Tuning a nanobody against SDH assembly factor 2

The surface this nanobody covered on its target, SDH assembly factor 2 from Panagrolaimomorpha, was mostly helical. Two stretches of the chain, far apart in sequence, came together there and presented aliphatic and aromatic side chains alongside polar and charged ones.

Target sequence: MIAMQLRGVVNLTTKLAGRTFSAAGTAGRNNIEEQRSRLLYQSKKRGILENDIIIGGFAEKTLPFLNQEQLDAYDRIINGGHMEWDLFYYVSGKKAAPKDLQDCSVFQIMVQYANEKKQ

Starting nanobody: QVQLQESGGGLVQPGGSLRLSCAASGFTSDLYSMSWVRQAPGEGREWVSGIRLIDDATDYADSVKGRFTIARDNVKNTLYLLMDSLKSDDTAVYYCAKSLIGLDMSDLSDMSSWGQGTQVTVSS

Computed backbone of the complex, before any changes:
């Protein structure tokens, strides 16, 4: 009985402690920069060489210019559960992308980047 | 598919002015820069000026600073180059082109969707 109560209280305080590291304004700036850094890393380590080059190259050049909404959209593209070969085929234009990707402006720019790098 | 078409070139005397236009279609995002590039007879292409569509940040080659102004009309999807104090060295075919945001807007190898160009001739 005592061990369960102490464990429960410790788990609650541990879960809550991380949310208060920064002031709201400072936290907002740090969160977007942390997201950019994470996305750059994830873009360069895709798991197939073609995507490491194409998606990694796109990220290096464009992530600094994306606003929060565009970063969230990019996050959904590269972390949205697509198989890596499907994502390659979508970005390279070899397979029709799902409608939601086709309508996404960040995805459209990724496709154009991939097309321009073929030269 | 982005398509670009230049117009507004012509013959002008030194010290004169011209306004070039670039009609653009097919843009679906503001994650681009647009540039003016010129090619004098027998020369390679030279970047003249560019504008970033997301924030209208502009840049100019040193040879045209203070004389040329790049501008755009978001409603008409038209890029302009206002050229003042024209010199014989400004004689060239003028092209517009686009590049992805984040790429060097002055790097010709990063540009695509070139138009056919419009001739500007500065002659006394």
């Amino acid at each position: 009985m005592i061990a369960m109560q102490l464990r429960g209280v410790v788990n609650l305080t541990t879960k809550l402690a991380g949310r208060t590291f920064s002031a709201a304004g400072t936290a907002g700036r740090n969160n977007i920069e942390e997201q950019r850094s994470r996305l750059l890393y994830q873009s360069k380590k895709r798991g197939i060489l073609e995507n490491d080059i194409i998606i990694g190259g796109f990220a290096e050049k464009t992530l600094p210019f994306l606003n929060q909404e565009q970063l969230d959209a990019y996050d959904r593209i590269i972390n949205g559960g697509h198989m890596e070969w499907d994502l390659f085929y979508y970005v390279s234009g070899k397979k029709a992308a799902p409608k939601d990707l086709q309508d996404c402006s960040v995805f459209q720019i990724m496709v154009q980047y991939a097309n321009e790098k073929k030269q | 598919q982005v398509q670009l078409q230049e117009s507004g070139g012509g013959l002008v005397q030194p010290g004169g002015s011209l306004r070039l236009s670039c009609a653009a279609s097919g843009f679906t995002s503001d994650l681009y820069s647009m540039s003016w590039v010129r090619q004098a007879p027998g020369e390679g292409r030279e970047w003249v000026s560019g504008i970033r569509l997301i924030d209208d940040a502009t840049d100019y080659a040193d040879s045209v600073k203070g004389r040329f102004t790049i501008a755009r009309d978001n409603v008409k999807n038209t890029l302009y180059l206002l050229m003042d104090s024209l010199k014989s060295d400004d004689t060239a075919v003028y092209y517009c082109a686009k590049s992805l945001i984040g790429l060097d807007m002055s790097d010709l190898s990063d540009m695509s969707s070139w138009g056919q160009g419009t001739q500007v001739t500065v002659s006394s």

Residues are numbered sequentially along each chain, without an antibody numbering scheme. At the start, the binder's first recognition loop, CDR1, lay against target Leu66, Gln70, Ile109 and Gln112, while its CDR3 reached target Lys61, Phe65, Ile109, Tyr113 and Glu116. All structures and binding changes here were computed predictions, never measurements.

1. Computed for L100I: tighter binding to the target. In CDR3, binder Leu100 had rested against target Ile109 and Tyr113; isoleucine kept both and added Gln112. Binder Leu31 also gained target Ser105 and Val106, although binder Asp110 came near the like-charged target Glu116. Branching closer to the backbone may have fitted this helix better. The mutation was carried forward.

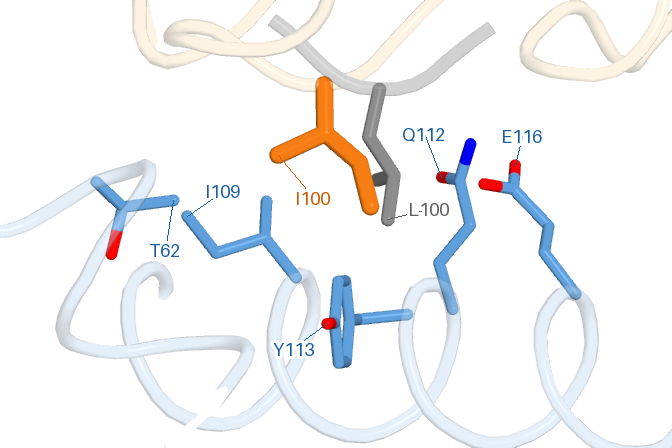
L100I beside target Ile109, Gln112 and Tyr113, with the old side chain gray, the new one orange and target residues blue. Dashes in these pictures mark polar contacts in a single prediction; only those that persist from model to model count as bonds in the text.

2. For binding to the target, G102F was predicted to be highly detrimental. Binder Gly102 in CDR3 had only grazed target Lys61 and Phe65, and with phenylalanine the binder could not be placed reliably. The loop may have needed glycine's small size or backbone freedom, and Gly102 stayed.

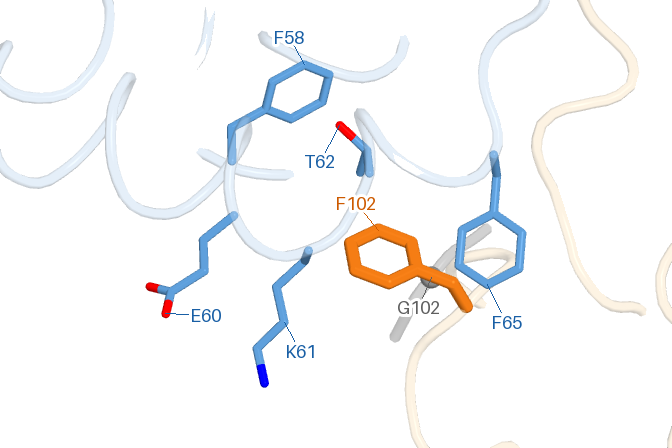
G102F laid onto the earlier pose, near target Lys61, Thr62 and Phe65.

3. In the L31W variant, the binder's modelled hold on the target was weaker. Leucine at this CDR1 position had touched target Gln70, Ser105, Val106 and Ile109. Tryptophan kept only Ile109 of these, meeting Thr62, Phe65 and Leu66 as the binder shifted. Binder Tyr32, Lys98 and Ile100 gained contacts with target Glu116, but Tyr32 and Ile100 lost target Ile109. The bulky ring probably displaced a better fit, and it was dropped.

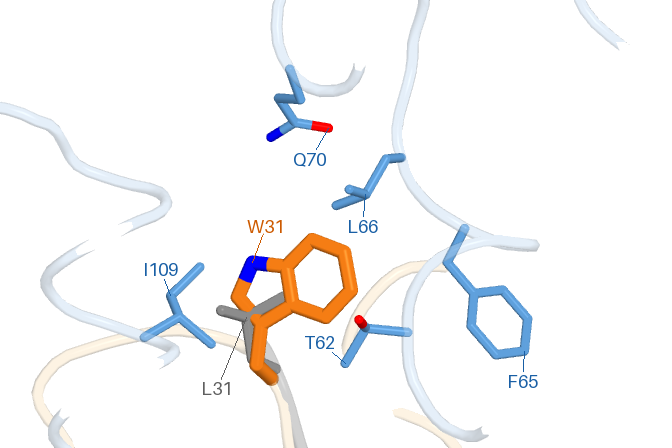
L31W near target Phe65, Leu66 and Ile109, with the old binder laid onto the new pose.

4. Scoring D55N, D56G and D110S together suggested poorer predicted binding. Binder positions 55 and 56 in CDR2 had no consistent target contact before or after. In CDR3, Ser110 removed a negative charge near target Glu116 and only brushed that residue. Relieving repulsion should have helped, so the contacts did not explain the loss. None of the three was kept.

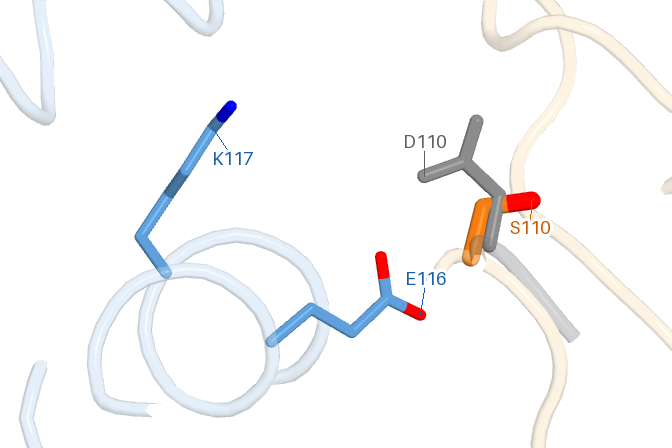
D110S beside target Glu116 and Lys117.

5. For the I101Y variant, the predicted strength of binding shrank sharply. Binder Ile101 in CDR3 had leaned on target Phe65, whereas tyrosine left no dependable model of the complex. Pairing two aromatic rings can be favorable, but this spot may have required isoleucine's compact shape. Ile101 remained.

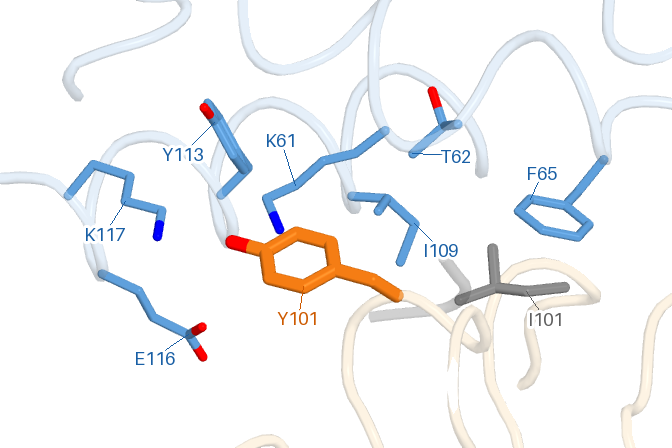
I101Y among target Lys61, Phe65, Ile109 and Tyr113.

6. Computed for I100M: much weaker binding to the target. Binder Ile100 had bridged target Ile109, Gln112 and Tyr113; with methionine, the binder's placement became uncertain. Methionine is hydrophobic too, but unbranched and more flexible, so it perhaps filled the site less well than isoleucine or leucine. It was discarded.

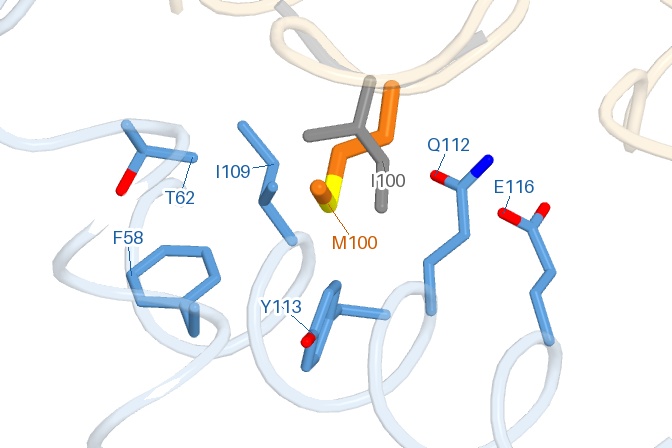
I100M beside target Ile109, Gln112 and Tyr113.

7. For binding to the target, R52I was computed to be detrimental. Binder Arg52 in CDR2 had lain against target Phe65, while isoleucine made no lasting contact. The binder moved, and its Leu31 lost target Ser105 and Val106. Arginine is long and its charged end suits aromatic rings; isoleucine probably lacked the reach. Arg52 was retained.

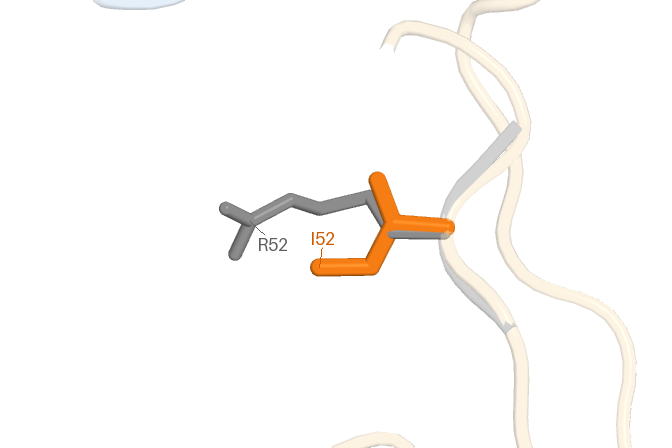
R52I, with the old binder laid onto the new pose and no target residue near enough to draw.

8. In the L31Y variant, the binder's predicted hold was far weaker. Leucine's contacts with target Gln70, Ser105, Val106 and Ile109 gave way to an unresolved binding arrangement. As with tryptophan, a ring seemed a poor match for this patch, though the contacts did not show why tyrosine fared worse. The binder kept Leu31.

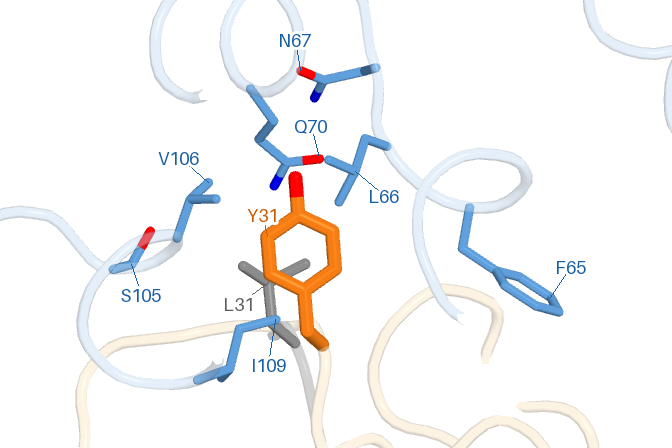
L31Y laid onto the earlier pose, near target Gln70, Ser105, Val106 and Ile109.

9. Scoring I101F predicted much poorer binding to the target. Where isoleucine had met target Phe65, phenylalanine yielded no trustworthy placement and was rejected. Since it lacks tyrosine's hydroxyl, polarity alone was unlikely to explain the I101Y result, leaving shape as the likelier cause.

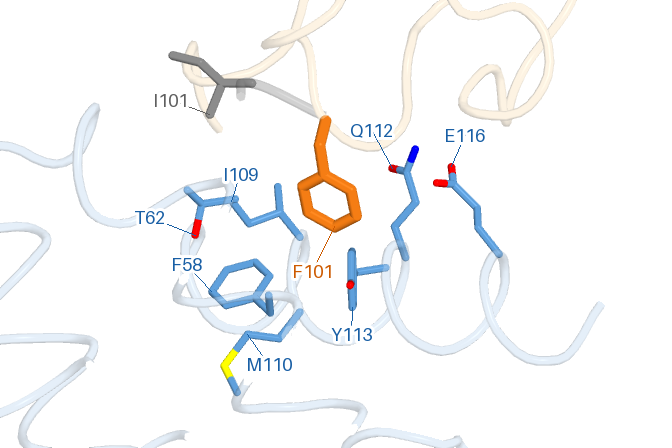
I101F laid onto the earlier pose, near target Phe58, Thr62, Ile109 and Tyr113.

10. For the G102I variant, the computed strength of binding fell steeply. Glycine had skimmed target Lys61 and Phe65, and isoleucine gave no convincing complex. A side chain branched next to the backbone restricts a loop, which again suggested a need for room or flexibility. The best design so far still carried only L100I.

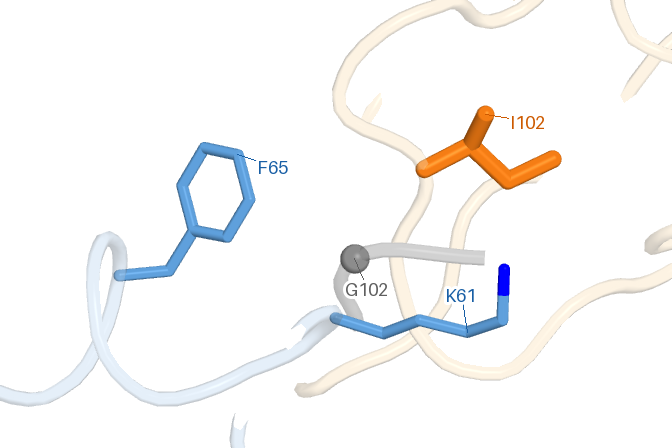
G102I beside target Lys61 and Phe65.

11. Computed for L31N: far weaker binding to the target. Asparagine is close to leucine in size, yet the binder no longer had a well-defined position. Its polar amide was probably a poor substitute for hydrocarbon against target Val106 and Ile109, so modest size alone seemed insufficient. Leucine stayed.

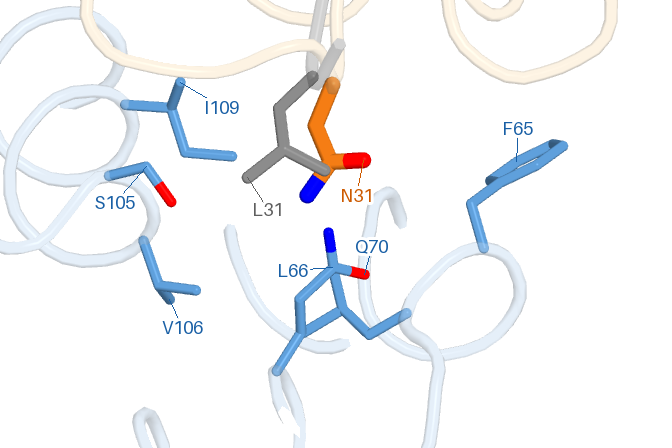
L31N laid onto the earlier pose, near target Gln70, Val106 and Ile109.

12. For binding to the target, I101L was predicted to be severely detrimental. Leucine is an isomer of isoleucine, but even this swap replaced the contact with target Phe65 with an unreliable model. Taken with the aromatic variants, it suggested that the position of the branch mattered. The mutation was set aside.

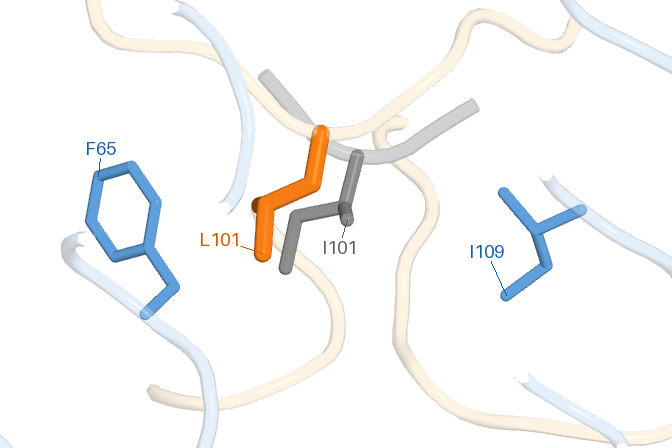
I101L beside target Phe65 and Ile109.

13. In the variant with I100S, D110N and S112A, the binder's expected hold was much weaker. These CDR3 mutations removed the hydrophobic side chain on target Ile109 and Tyr113, the charge near target Glu116, and the hydroxyl of a serine that had hydrogen-bonded to target Gln112. No credible arrangement emerged. Losing binder Ile100 was a plausible cause but was not isolated, and all three were dropped.

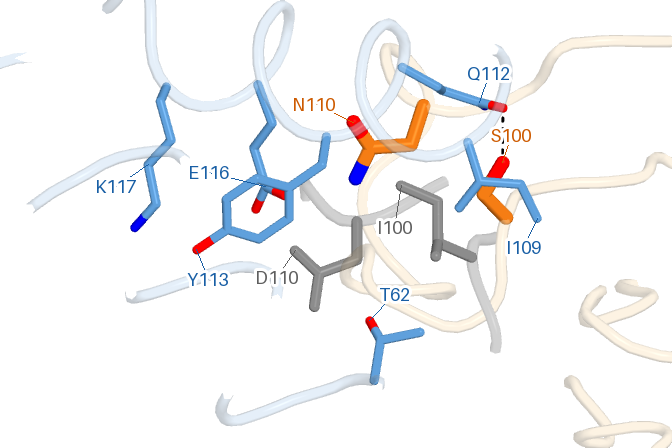
I100S and D110N near target Ile109, Tyr113, Glu116 and Lys117.

14. Scoring G102M pointed to poorer predicted binding. Glycine had lightly touched target Lys61 and Phe65; methionine grazed only Lys61, and the binder shifted. Its Ile100 gained target Phe58 and Thr62 but lost Gln112, while its Leu31 lost target Ser105 and Val106. Flexible methionine was perhaps easier to accommodate than phenylalanine or isoleucine, but glycine was kept.

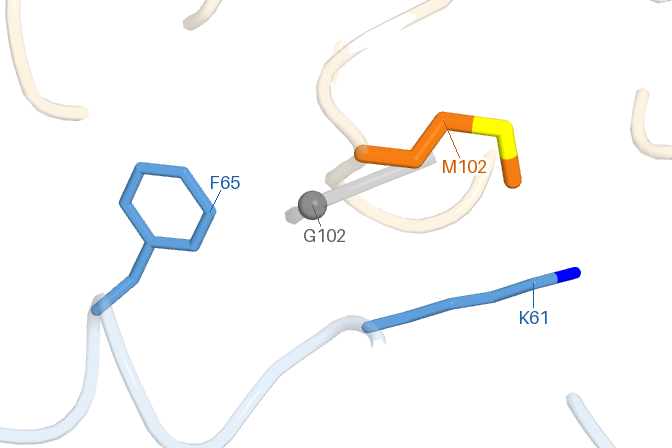
G102M beside target Lys61 and Phe65.

15. For the variant with Y32I, G102D and L103W, the modelled strength of binding shrank greatly. Binder Tyr32 had contacted target Ile109, binder Gly102 had brushed target Lys61 and Phe65, and binder Leu103 had rested on target Lys61 and Tyr113. Afterwards the binder could not be positioned with confidence. Replacing glycine might have sufficed, but the effects could not be separated, and the set was discarded.

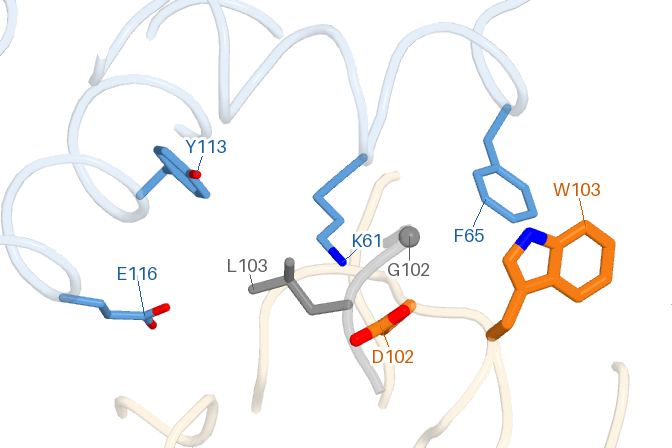
L103W and G102D laid onto the earlier pose, near target Lys61, Phe65 and Tyr113.

16. Computed for S112L: tighter binding to the target. Binder Ser112 in CDR3 had hydrogen-bonded to target Gln112; leucine instead packed against both Gln112 and Glu116. Target Gln112 also gained a contact with binder Tyr32 and lost a hydrogen bond with binder Lys98. Glutamine and glutamate have hydrocarbon stems, and covering these may have outweighed the lost bonds. S112L joined L100I in the best design so far.

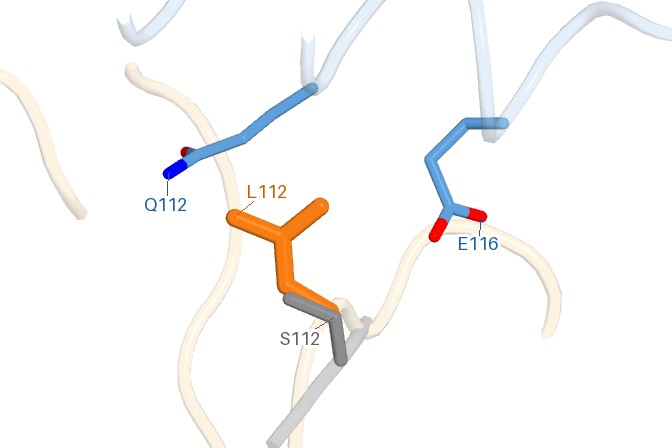
S112L beside target Gln112 and Glu116.

17. For binding to the target, S29L, I54V and S106R together were predicted to be beneficial. In CDR1, binder Ser29 had grazed target Ser105, while leucine made no consistent contact. Binder position 54 in CDR2 only brushed target Phe65 with either side chain, and position 106 in CDR3 had no steady partner before or after. The contacts did not explain the gain, and no single mutation could be credited. All three were kept.

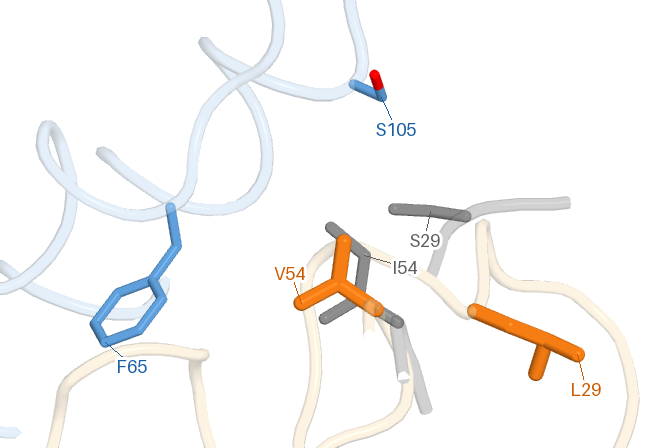
I54V and S29L with target Phe65 and Ser105.

The best design overall combined S29L, I54V, L100I, S106R and S112L, and its predicted binding was far better than that of the starting nanobody.

Final sequence: QVQLQESGGGLVQPGGSLRLSCAASGFTLDLYSMSWVRQAPGEGREWVSGIRLVDDATDYADSVKGRFTIARDNVKNTLYLLMDSLKSDDTAVYYCAKSIIGLDMRDLSDMLSWGQGTQVTVSS

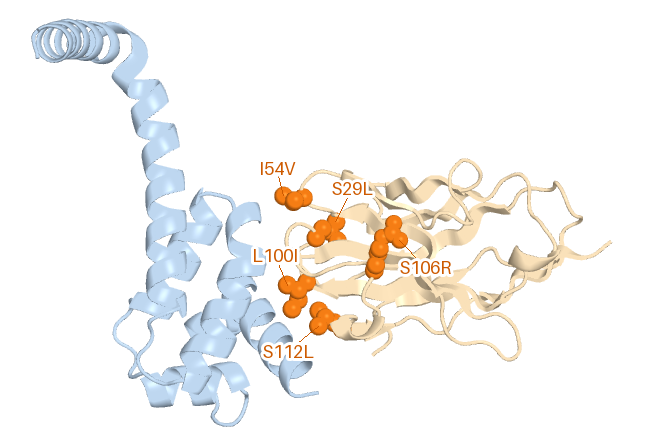
The whole final complex, with the target pale blue, the binder pale orange and side chains that differ from the start as orange spheres.

The predictions favored branched hydrophobic side chains fitted closely to the target's helices. Binder Ile100 covered target Ile109, Gln112 and Tyr113, binder Leu31 met target Ser105 and Ile109, and binder Leu112 lay on target Gln112 and Glu116. Target Phe65 was best served by binder Ile101 and the long Arg52, and glycine was preferred at binder position 102.

Other contacts completed the final interface, though none was tested alone. Binder Tyr32 packed against target Ile109 and hydrogen-bonded to target Gln112, and binder Leu103 touched target Lys61 and Tyr113. Binder Asp30 hydrogen-bonded to target Gln70, and binder Asp110 formed a salt bridge with target Lys117.

In the binder, the predictions argued against rings or asparagine at position 31, isoleucine at 52, methionine at 100, rings or even leucine at 101, and every side chain tried at 102. Matching the shape of this surface appeared to matter more than adding hydrophobic bulk.